# Substitutions in a nanobody against a Bradyrhizobium DUF6894 protein

An arginine projects from a target helix between two acidic side chains, with hydrophobic residues close by. It marks the binding site considered here, on the DUF6894 domain-containing protein of Bradyrhizobium sp. LMTR 3. All structures and binding effects below are computed, and none has been tested experimentally.

Target sequence: MPRYYFDLCENNELAVDEEGLELPNMRAVQIEAARSLVDIARHAVWTGAETILGHQMSIQVRDGSGPVLQAKFTFELEKHRQ

Starting nanobody: QVQLQESGGGLVQPGGSLRLSCAASGRTDGINLVSWFRQAPGKEREFVAVAVPFVDETFYADSVQGRFTVSRDDAKNTVYLQMNSLKPEDTAVYYCAIRIMLPGGKLKNYWGQGTQVTVSA

Computed backbone of the complex, before any changes:
């Protein structure tokens, strides 16, 4: 069963998934990537993050043969009044 | 800082049933993926089941499909593996694992110590 690794890239910083997880199919892989993005975004919002403005987050999924998929989230605020 | 404790293993006859429990303690905030693995003597650890978040969907190894079911009790912070129609081939140490995002976005697996399941005539 393939082992998949979920690396986080957040504002040009890379958090490498050194352990990975064996998953049975690509649907489970896609859902895990989505979970990881939602969890990052949740933590950023709840820490009162001024850093979420213009924030880019991606999960890069790889296996033993290389890249598999990437999931991206971009949050932008545009202020129309000062 | 997360600790997992499996329980509910034991000796059972072929065709019997067992329910394993995986109780989590410590910091478990966030949306967590929960997995079950097993290891028979002299074999590599193999996948049994995974409960993915956000959907009512659980994935099973072909060898246990239709016989094993994962469930949760969120109030007790506990995950269960219901094992029906047990076969001698199911004899193994069963492990639960939870996958948690640490500060800084690094993912880490936490494993329990395992519980022995023995299926013999």
């Amino acid at each position: 069963m393939p082992r998949y690794y979920f690396d986080l890239c957040e504002n040009n910083e890379l958090a490498v998934d050194e352990e990975g997880l064996e998953l049975p199919n690509m649907r489970a892989v896609q859902i895990e990537a989505a979970r990881s993005l939602v969890d990052i975004a949740r933590h950023a919002v709840w820490t009162g993050a001024e850093t979420i403005l213009g924030h880019q987050m991606s999960i890069q999924v790889r296996d033993g043969s290389g890249p598999v998929l990437q999931a991206k989230f971009t949050f932008e605020l545009e202020k129309h009044r000062q | 800082q997360v600790q997992l404790q499996e329980s509910g293993g034991g000796l059972v006859q072929p065709g019997g049933s067992l329910r394993l429990s995986c109780a989590a303690s410590g910091r478990t905030d966030g949306i967590n993926l929960v997995s079950w693995f097993r290891q028979a003597p002299g074999k590599e650890r193999e996948f049994v089941a995974v409960a993915v978040p956000f959907v009512d969907e659980t994935f099973y190894a072909d060898s246990v499909q239709g016989r094993f079911t994962v469930s949760r009790d969120d109030a007790k912070n506990t995950v269960y593996l219901q094992m029906n129609s047990l076969k001698p081939e199911d004899t193994a140490v069963y492990y639960c694992a939870i996958r948690i995002m640490l500060p800084g976005g690094k993912l880490k697996n936490y494993w329990g110590q395992g519980t022995q399941v023995t299926v013999s005539a």

Numbering runs sequentially along each chain rather than following an antibody scheme. Each variant is built on and compared with the template, the best design up to that point.

## Asp59, Gln99 and Gln101

Binding with aspartate in place of Phe59 (CDR2) and glutamine in place of both Arg99 and Met101 (CDR3) is predicted to worsen sharply. In the template, Phe59 covers target Pro24, Asn25, Arg27 and Ala28, Arg99 forms salt bridges with target Asp17 and Glu32, and Met101 lies against target Ser36 and Ile40. The variant has no reliable binding mode, plausibly because it gives up both charge pairing and nonpolar packing.

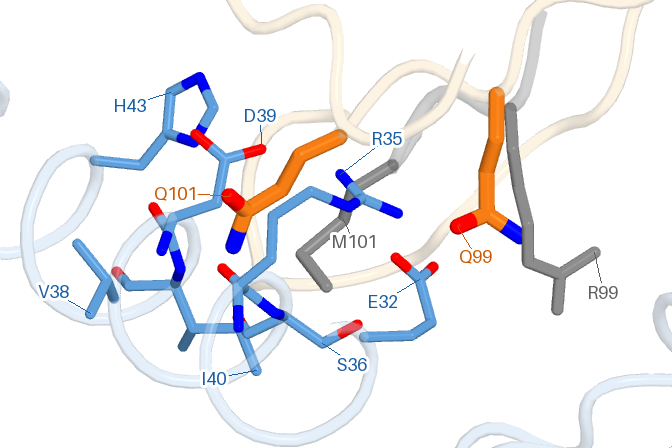
Glutamine in place of Arg99 and Met101, overlaid on the template's pose near target Glu32, Arg35 and Ile40, with old side chains gray, new ones orange and target residues blue. Only one of the repeated predictions is pictured each time, with dashes for its possible hydrogen bonds; the text goes by what most predictions agree on, which may be fewer bonds.

## Val31, Ser99 and Asp105

The variant with valine in place of Ile31 (CDR1), serine in place of Arg99 and aspartate in place of Gly105 (CDR3) is a far looser predicted binder than the template. It cannot be placed with confidence. Binder Ile31 originally rests against target Arg35, and Gly105 grazes target Leu8 and Ala15. Serine cannot replace the arginine's salt bridges, though any of the substitutions may contribute.

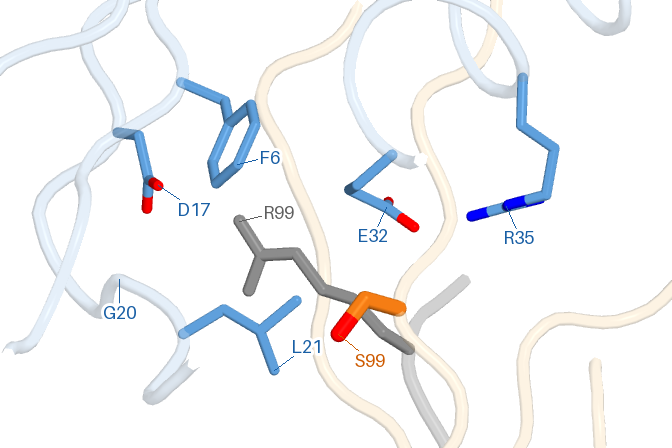
Serine in place of Arg99, with target Asp17, Gly20 and Glu32.

## Asn30 and Arg108

Once asparagine is in place of Gly30 (CDR1) and arginine in place of Lys108 (CDR3), the binder is expected to grip more loosely. Gly30 skims target Asp39 and Arg42, whereas Asn30 finds no lasting partner. Arg108 keeps the lysine's salt bridge to target Glu19. Binder Glu57 stops packing against target Arg27, but the contacts offer little further explanation.

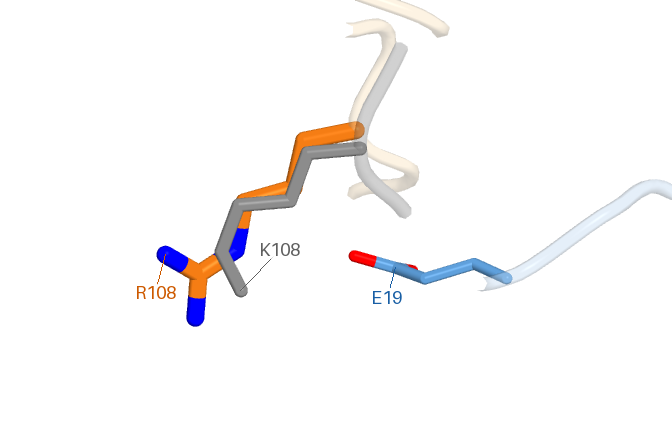
Arginine in place of Lys108, beside target Glu19.

## Phe99 and Ser109

Predicted binding with phenylalanine in place of Arg99 and serine in place of Asn109 (CDR3) falls steeply. Both original residues hydrogen-bond to the backbone of target Gly20, and the backbone of Asn109 also bonds to target Glu19. No dependable pose emerges, perhaps because an uncharged ring suits this acidic pocket poorly.

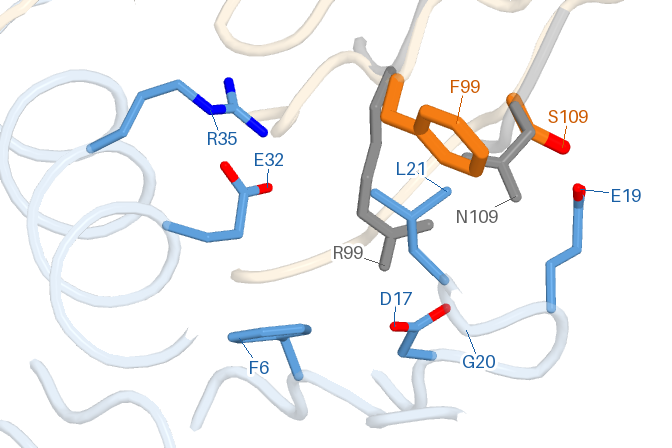
Phenylalanine in place of Arg99 and serine in place of Asn109, overlaid on the template's pose near target Asp17, Glu19 and Gly20.

## Leu55, Tyr57 and Ile107

Leucine in place of Val55 and tyrosine in place of Glu57 (both CDR2), with isoleucine in place of Leu107 (CDR3), give a much weaker modeled binder. In the template, Val55 brushes target Arg27 and Ile31, Glu57 pairs with that arginine, and Leu107 meets target Phe6. The variant's placement is uncertain, and losing the salt bridge is only one possible cause.

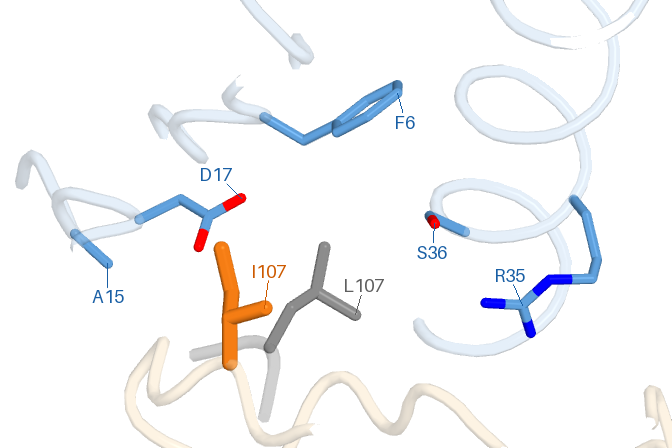
Isoleucine in place of Leu107, with target Phe6, Ala15 and Asp17.

## Asn30 and His32

With asparagine in place of Gly30 and histidine in place of Asn32 (CDR1), the binder is expected to hold the target more tightly. Asn32 hardly reaches target Arg35, but His32 packs against target Glu32, Arg35 and Ser36 and hydrogen-bonds to target Glu32 and Asp39. A ring with two polar nitrogens seems well suited to spanning these carboxylates. Asn30 remains peripheral, although its contribution is not isolated. Both substitutions enter the template.

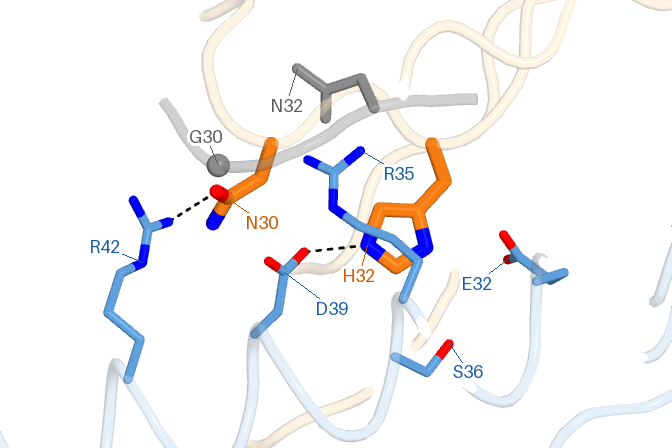
Histidine in place of Asn32 and asparagine in place of Gly30, with target Glu32, Arg35, Asp39 and Arg42.

## Ala50

Binding with alanine in place of Val50 (CDR2) worsens in the prediction. Valine packs against target Pro24, while alanine makes no sustained contact. Its single methyl group is probably too short to cover the proline ring.

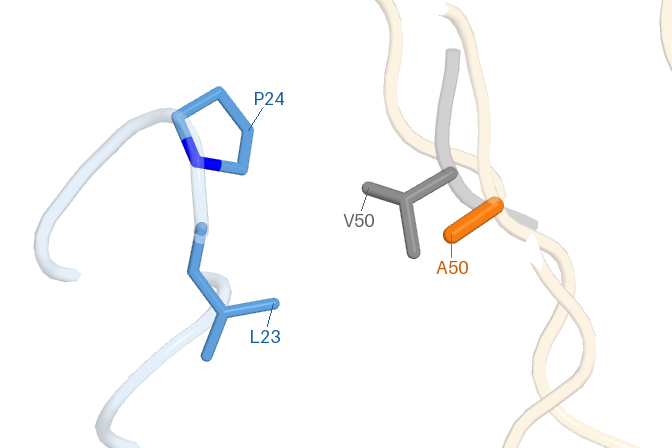
Alanine in place of Val50, near target Leu23 and Pro24.

## Ile59 and Phe105

The variant carrying isoleucine in place of Phe59 and phenylalanine in place of Gly105 is computed to be a looser binder. Ile59 retains target Pro24 and Ala28 but gives up target Asn25 and Arg27. Phe105 reaches target Leu8, Glu10, Ile40 and His43, while binder Lys106 loses its salt bridge to target Glu18. The losses apparently outweigh the new packing.

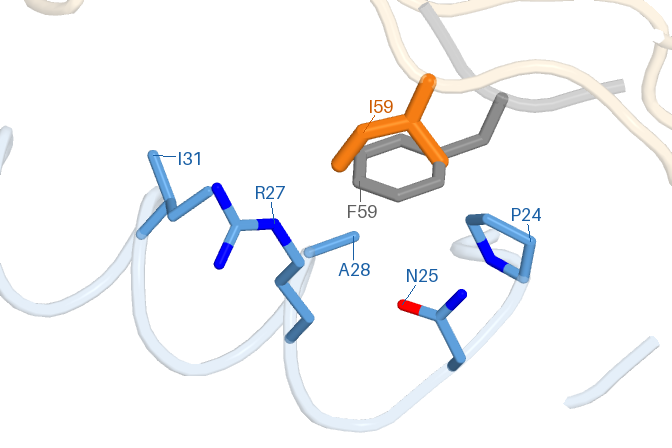
Isoleucine in place of Phe59, with target Pro24, Asn25, Arg27 and Ala28.

## Arg32 and Met59

Once arginine is in place of His32 and methionine in place of Phe59, the predicted grip becomes far weaker. Arg32 only packs against target Asp39, without either of the histidine's hydrogen bonds, so positive charge alone seems insufficient here. Met59 shifts toward target Ile31 and leaves target Pro24, which binder Val50 also releases. Either substitution could be responsible.

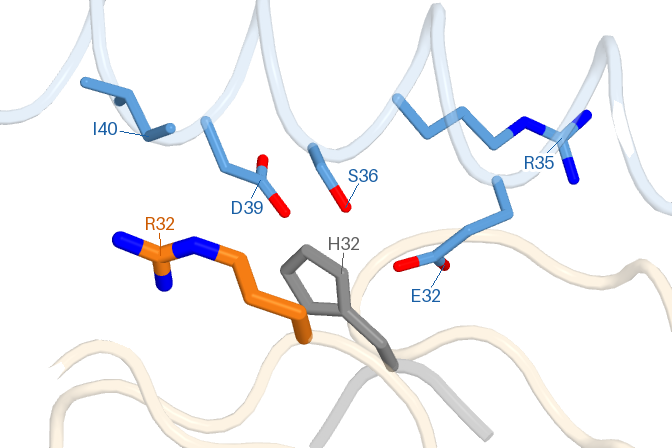
Arginine in place of His32, with target Glu32, Arg35 and Asp39.

## Phe105

Binding with phenylalanine in place of Gly105, now alone, is predicted to improve. Where glycine offers almost no contact, the ring lies against target Glu10, Ile40 and His43, presumably filling space between strand and helix. Binder Leu107 moves from target Phe6 to Leu8. The Lys106 salt bridge is again lost, which points to Ile59 as the liability in the earlier pairing. Phe105 joins the template.

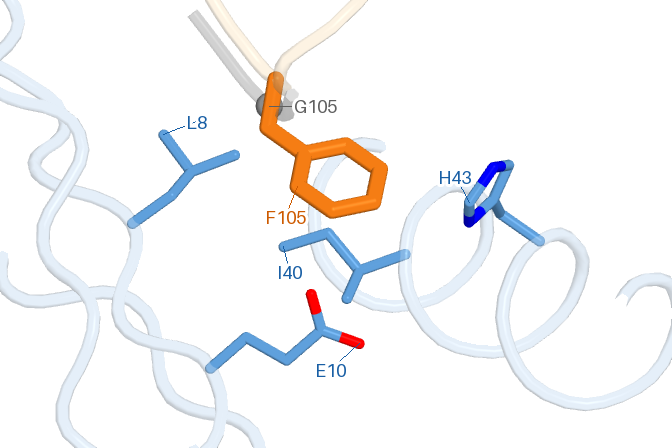
Phenylalanine in place of Gly105, with target Leu8, Glu10, Ile40 and His43.

## His101

Histidine in place of Met101 yields a far looser modeled binder. Methionine fits among target Leu8, Ser36 and Asp39, whereas the variant has no trustworthy pose. A rigid, polar ring may not fit where the flexible chain does.

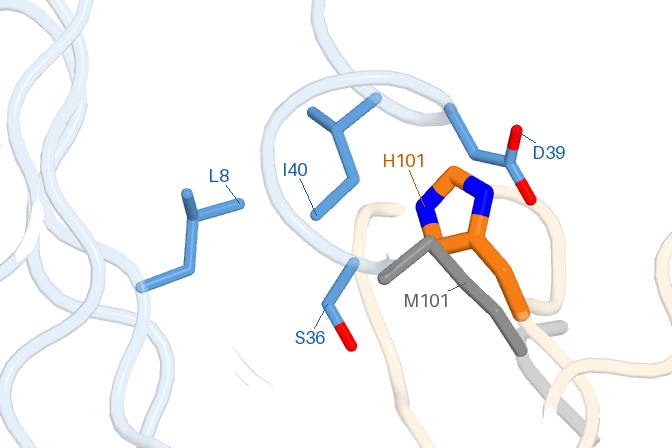
Histidine in place of Met101, with target Leu8, Ser36 and Asp39.

## Leu52, Ile59 and Lys100

With leucine in place of Val52 (CDR2), isoleucine in place of Phe59 and lysine in place of Ile100 (CDR3), the binder is expected to grip more tightly. Leu52 adds target Ala28 to the valine's contact with target Ile31, and Ile59 again keeps only target Pro24 and Ala28. Neither residue at position 100 engages the target consistently. Binder Phe54 gains target Ala34, and binder Asn30 now hydrogen-bonds to target Arg42 instead of Arg35 and Asp39. The longer leucine may compensate for the smaller Ile59, but their effects are not separated. All three substitutions are carried forward.

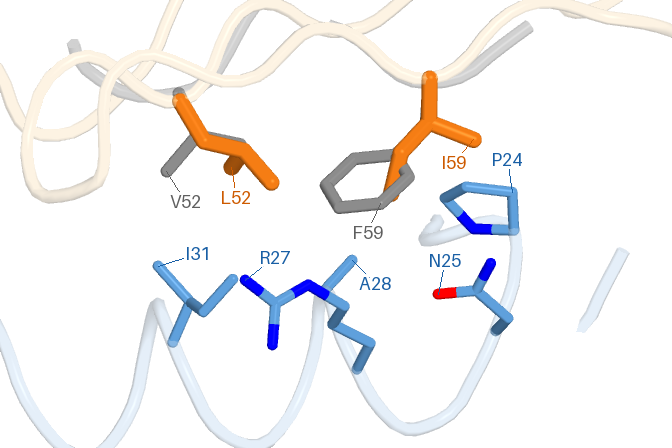
Isoleucine in place of Phe59 and leucine in place of Val52, with target Pro24, Ala28 and Ile31.

## Leu54 and Ile57

Computed binding with leucine in place of Phe54 (CDR2) and isoleucine in place of Glu57 worsens greatly. Phe54 spans target Ile31, Ala34, Arg35 and Val38, of which leucine keeps only Arg35. Ile57 cannot form the salt bridge to target Arg27 and scarcely contacts it. Both losses probably matter.

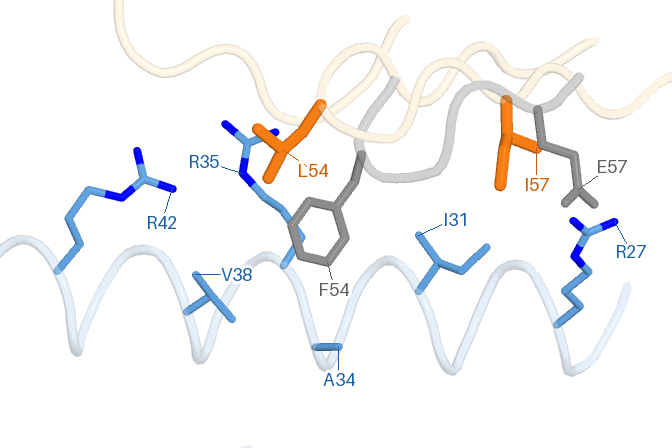
Leucine in place of Phe54 and isoleucine in place of Glu57, with target Arg27, Ile31, Arg35 and Val38.

## Ser55

The variant with serine in place of Val55 is a much looser binder in the model. Valine now packs against target Ile31, but serine has no stable contact, and binder Phe54 also loses target Ile31 and Ala34. The valine may therefore support its aromatic neighbor as well as covering the helix itself.

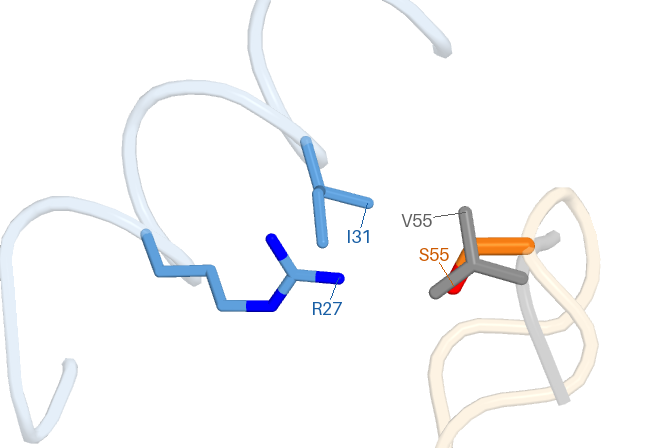
Serine in place of Val55, near target Arg27 and Ile31.

## His54

Once histidine is in place of Phe54, the binder is predicted to hold more loosely. The phenylalanine's broad contact with the helix shrinks to a glancing one with target Arg35. This largely nonpolar patch appears to need a large hydrophobic ring.

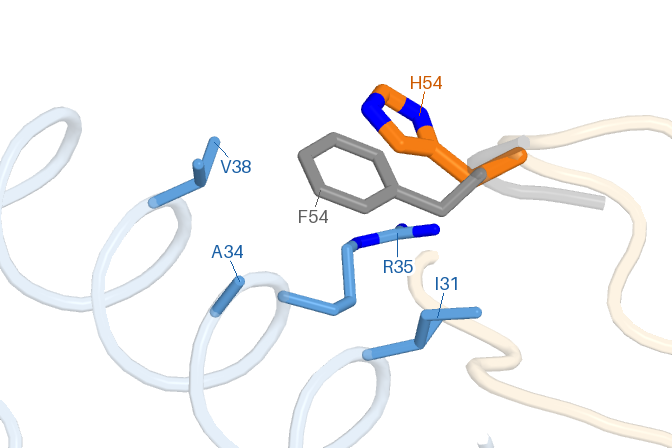
Histidine in place of Phe54, with target Ile31, Ala34, Arg35 and Val38.

## Ala99

Binding with alanine in place of Arg99 is expected to worsen. Alanine still touches target Leu21 but lacks the salt bridges to target Asp17 and Glu32 and the hydrogen bond to target Gly20. The complex still forms in the model, suggesting that the earlier, larger losses involving this position also reflect the replacement side chains or accompanying substitutions.

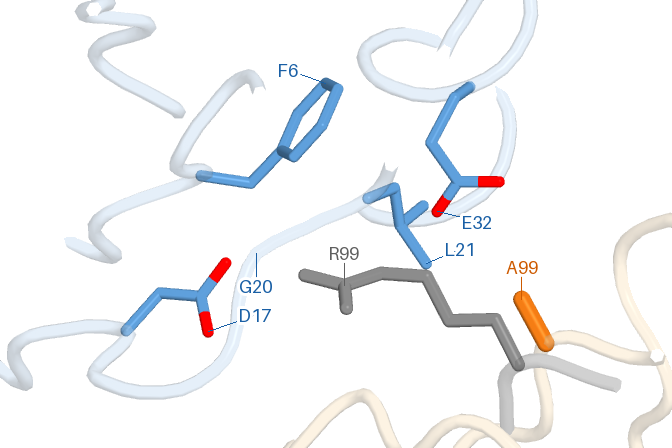
Alanine in place of Arg99, with target Asp17, Gly20, Leu21 and Glu32.

## The resulting design

The best design overall carries Asn30, His32, Leu52, Ile59, Lys100 and Phe105. It has a confidently modeled interface and is predicted to bind far better than the starting nanobody.

Final sequence: QVQLQESGGGLVQPGGSLRLSCAASGRTDNIHLVSWFRQAPGKEREFVAVALPFVDETIYADSVQGRFTVSRDDAKNTVYLQMNSLKPEDTAVYYCAIRKMLPGFKLKNYWGQGTQVTVSA

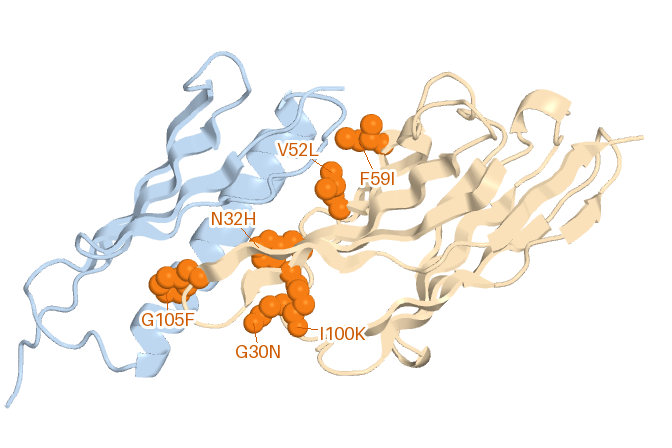
The final complex, with the target pale blue, the binder pale orange and side chains that differ from the start as orange spheres.

## What the predictions favor

On the target's nonpolar surfaces, the predictions favor hydrophobic side chains large enough to make contact. Binder Val50 covers target Pro24, and binder Leu52, Phe54 and Val55 cluster around target Ile31. Binder Phe105 meets target Ile40 and His43, with flexible Met101 nearby on the helix. Isoleucine at binder position 59 features in a gain only alongside Leu52 and Lys100.

At the target's charged residues, the models prefer specific partners. Binder His32 bridges target Glu32 and Asp39, and binder Arg99 pairs with target Asp17 and Glu32. Binder Glu57 against target Arg27, and Lys108 and Asn109 along target Glu19 and Gly20, are also retained, though none is varied alone.

The clearest changes to avoid in the binder are shortening Val50, making positions 54, 55 or 101 polar, and removing the arginine at position 99.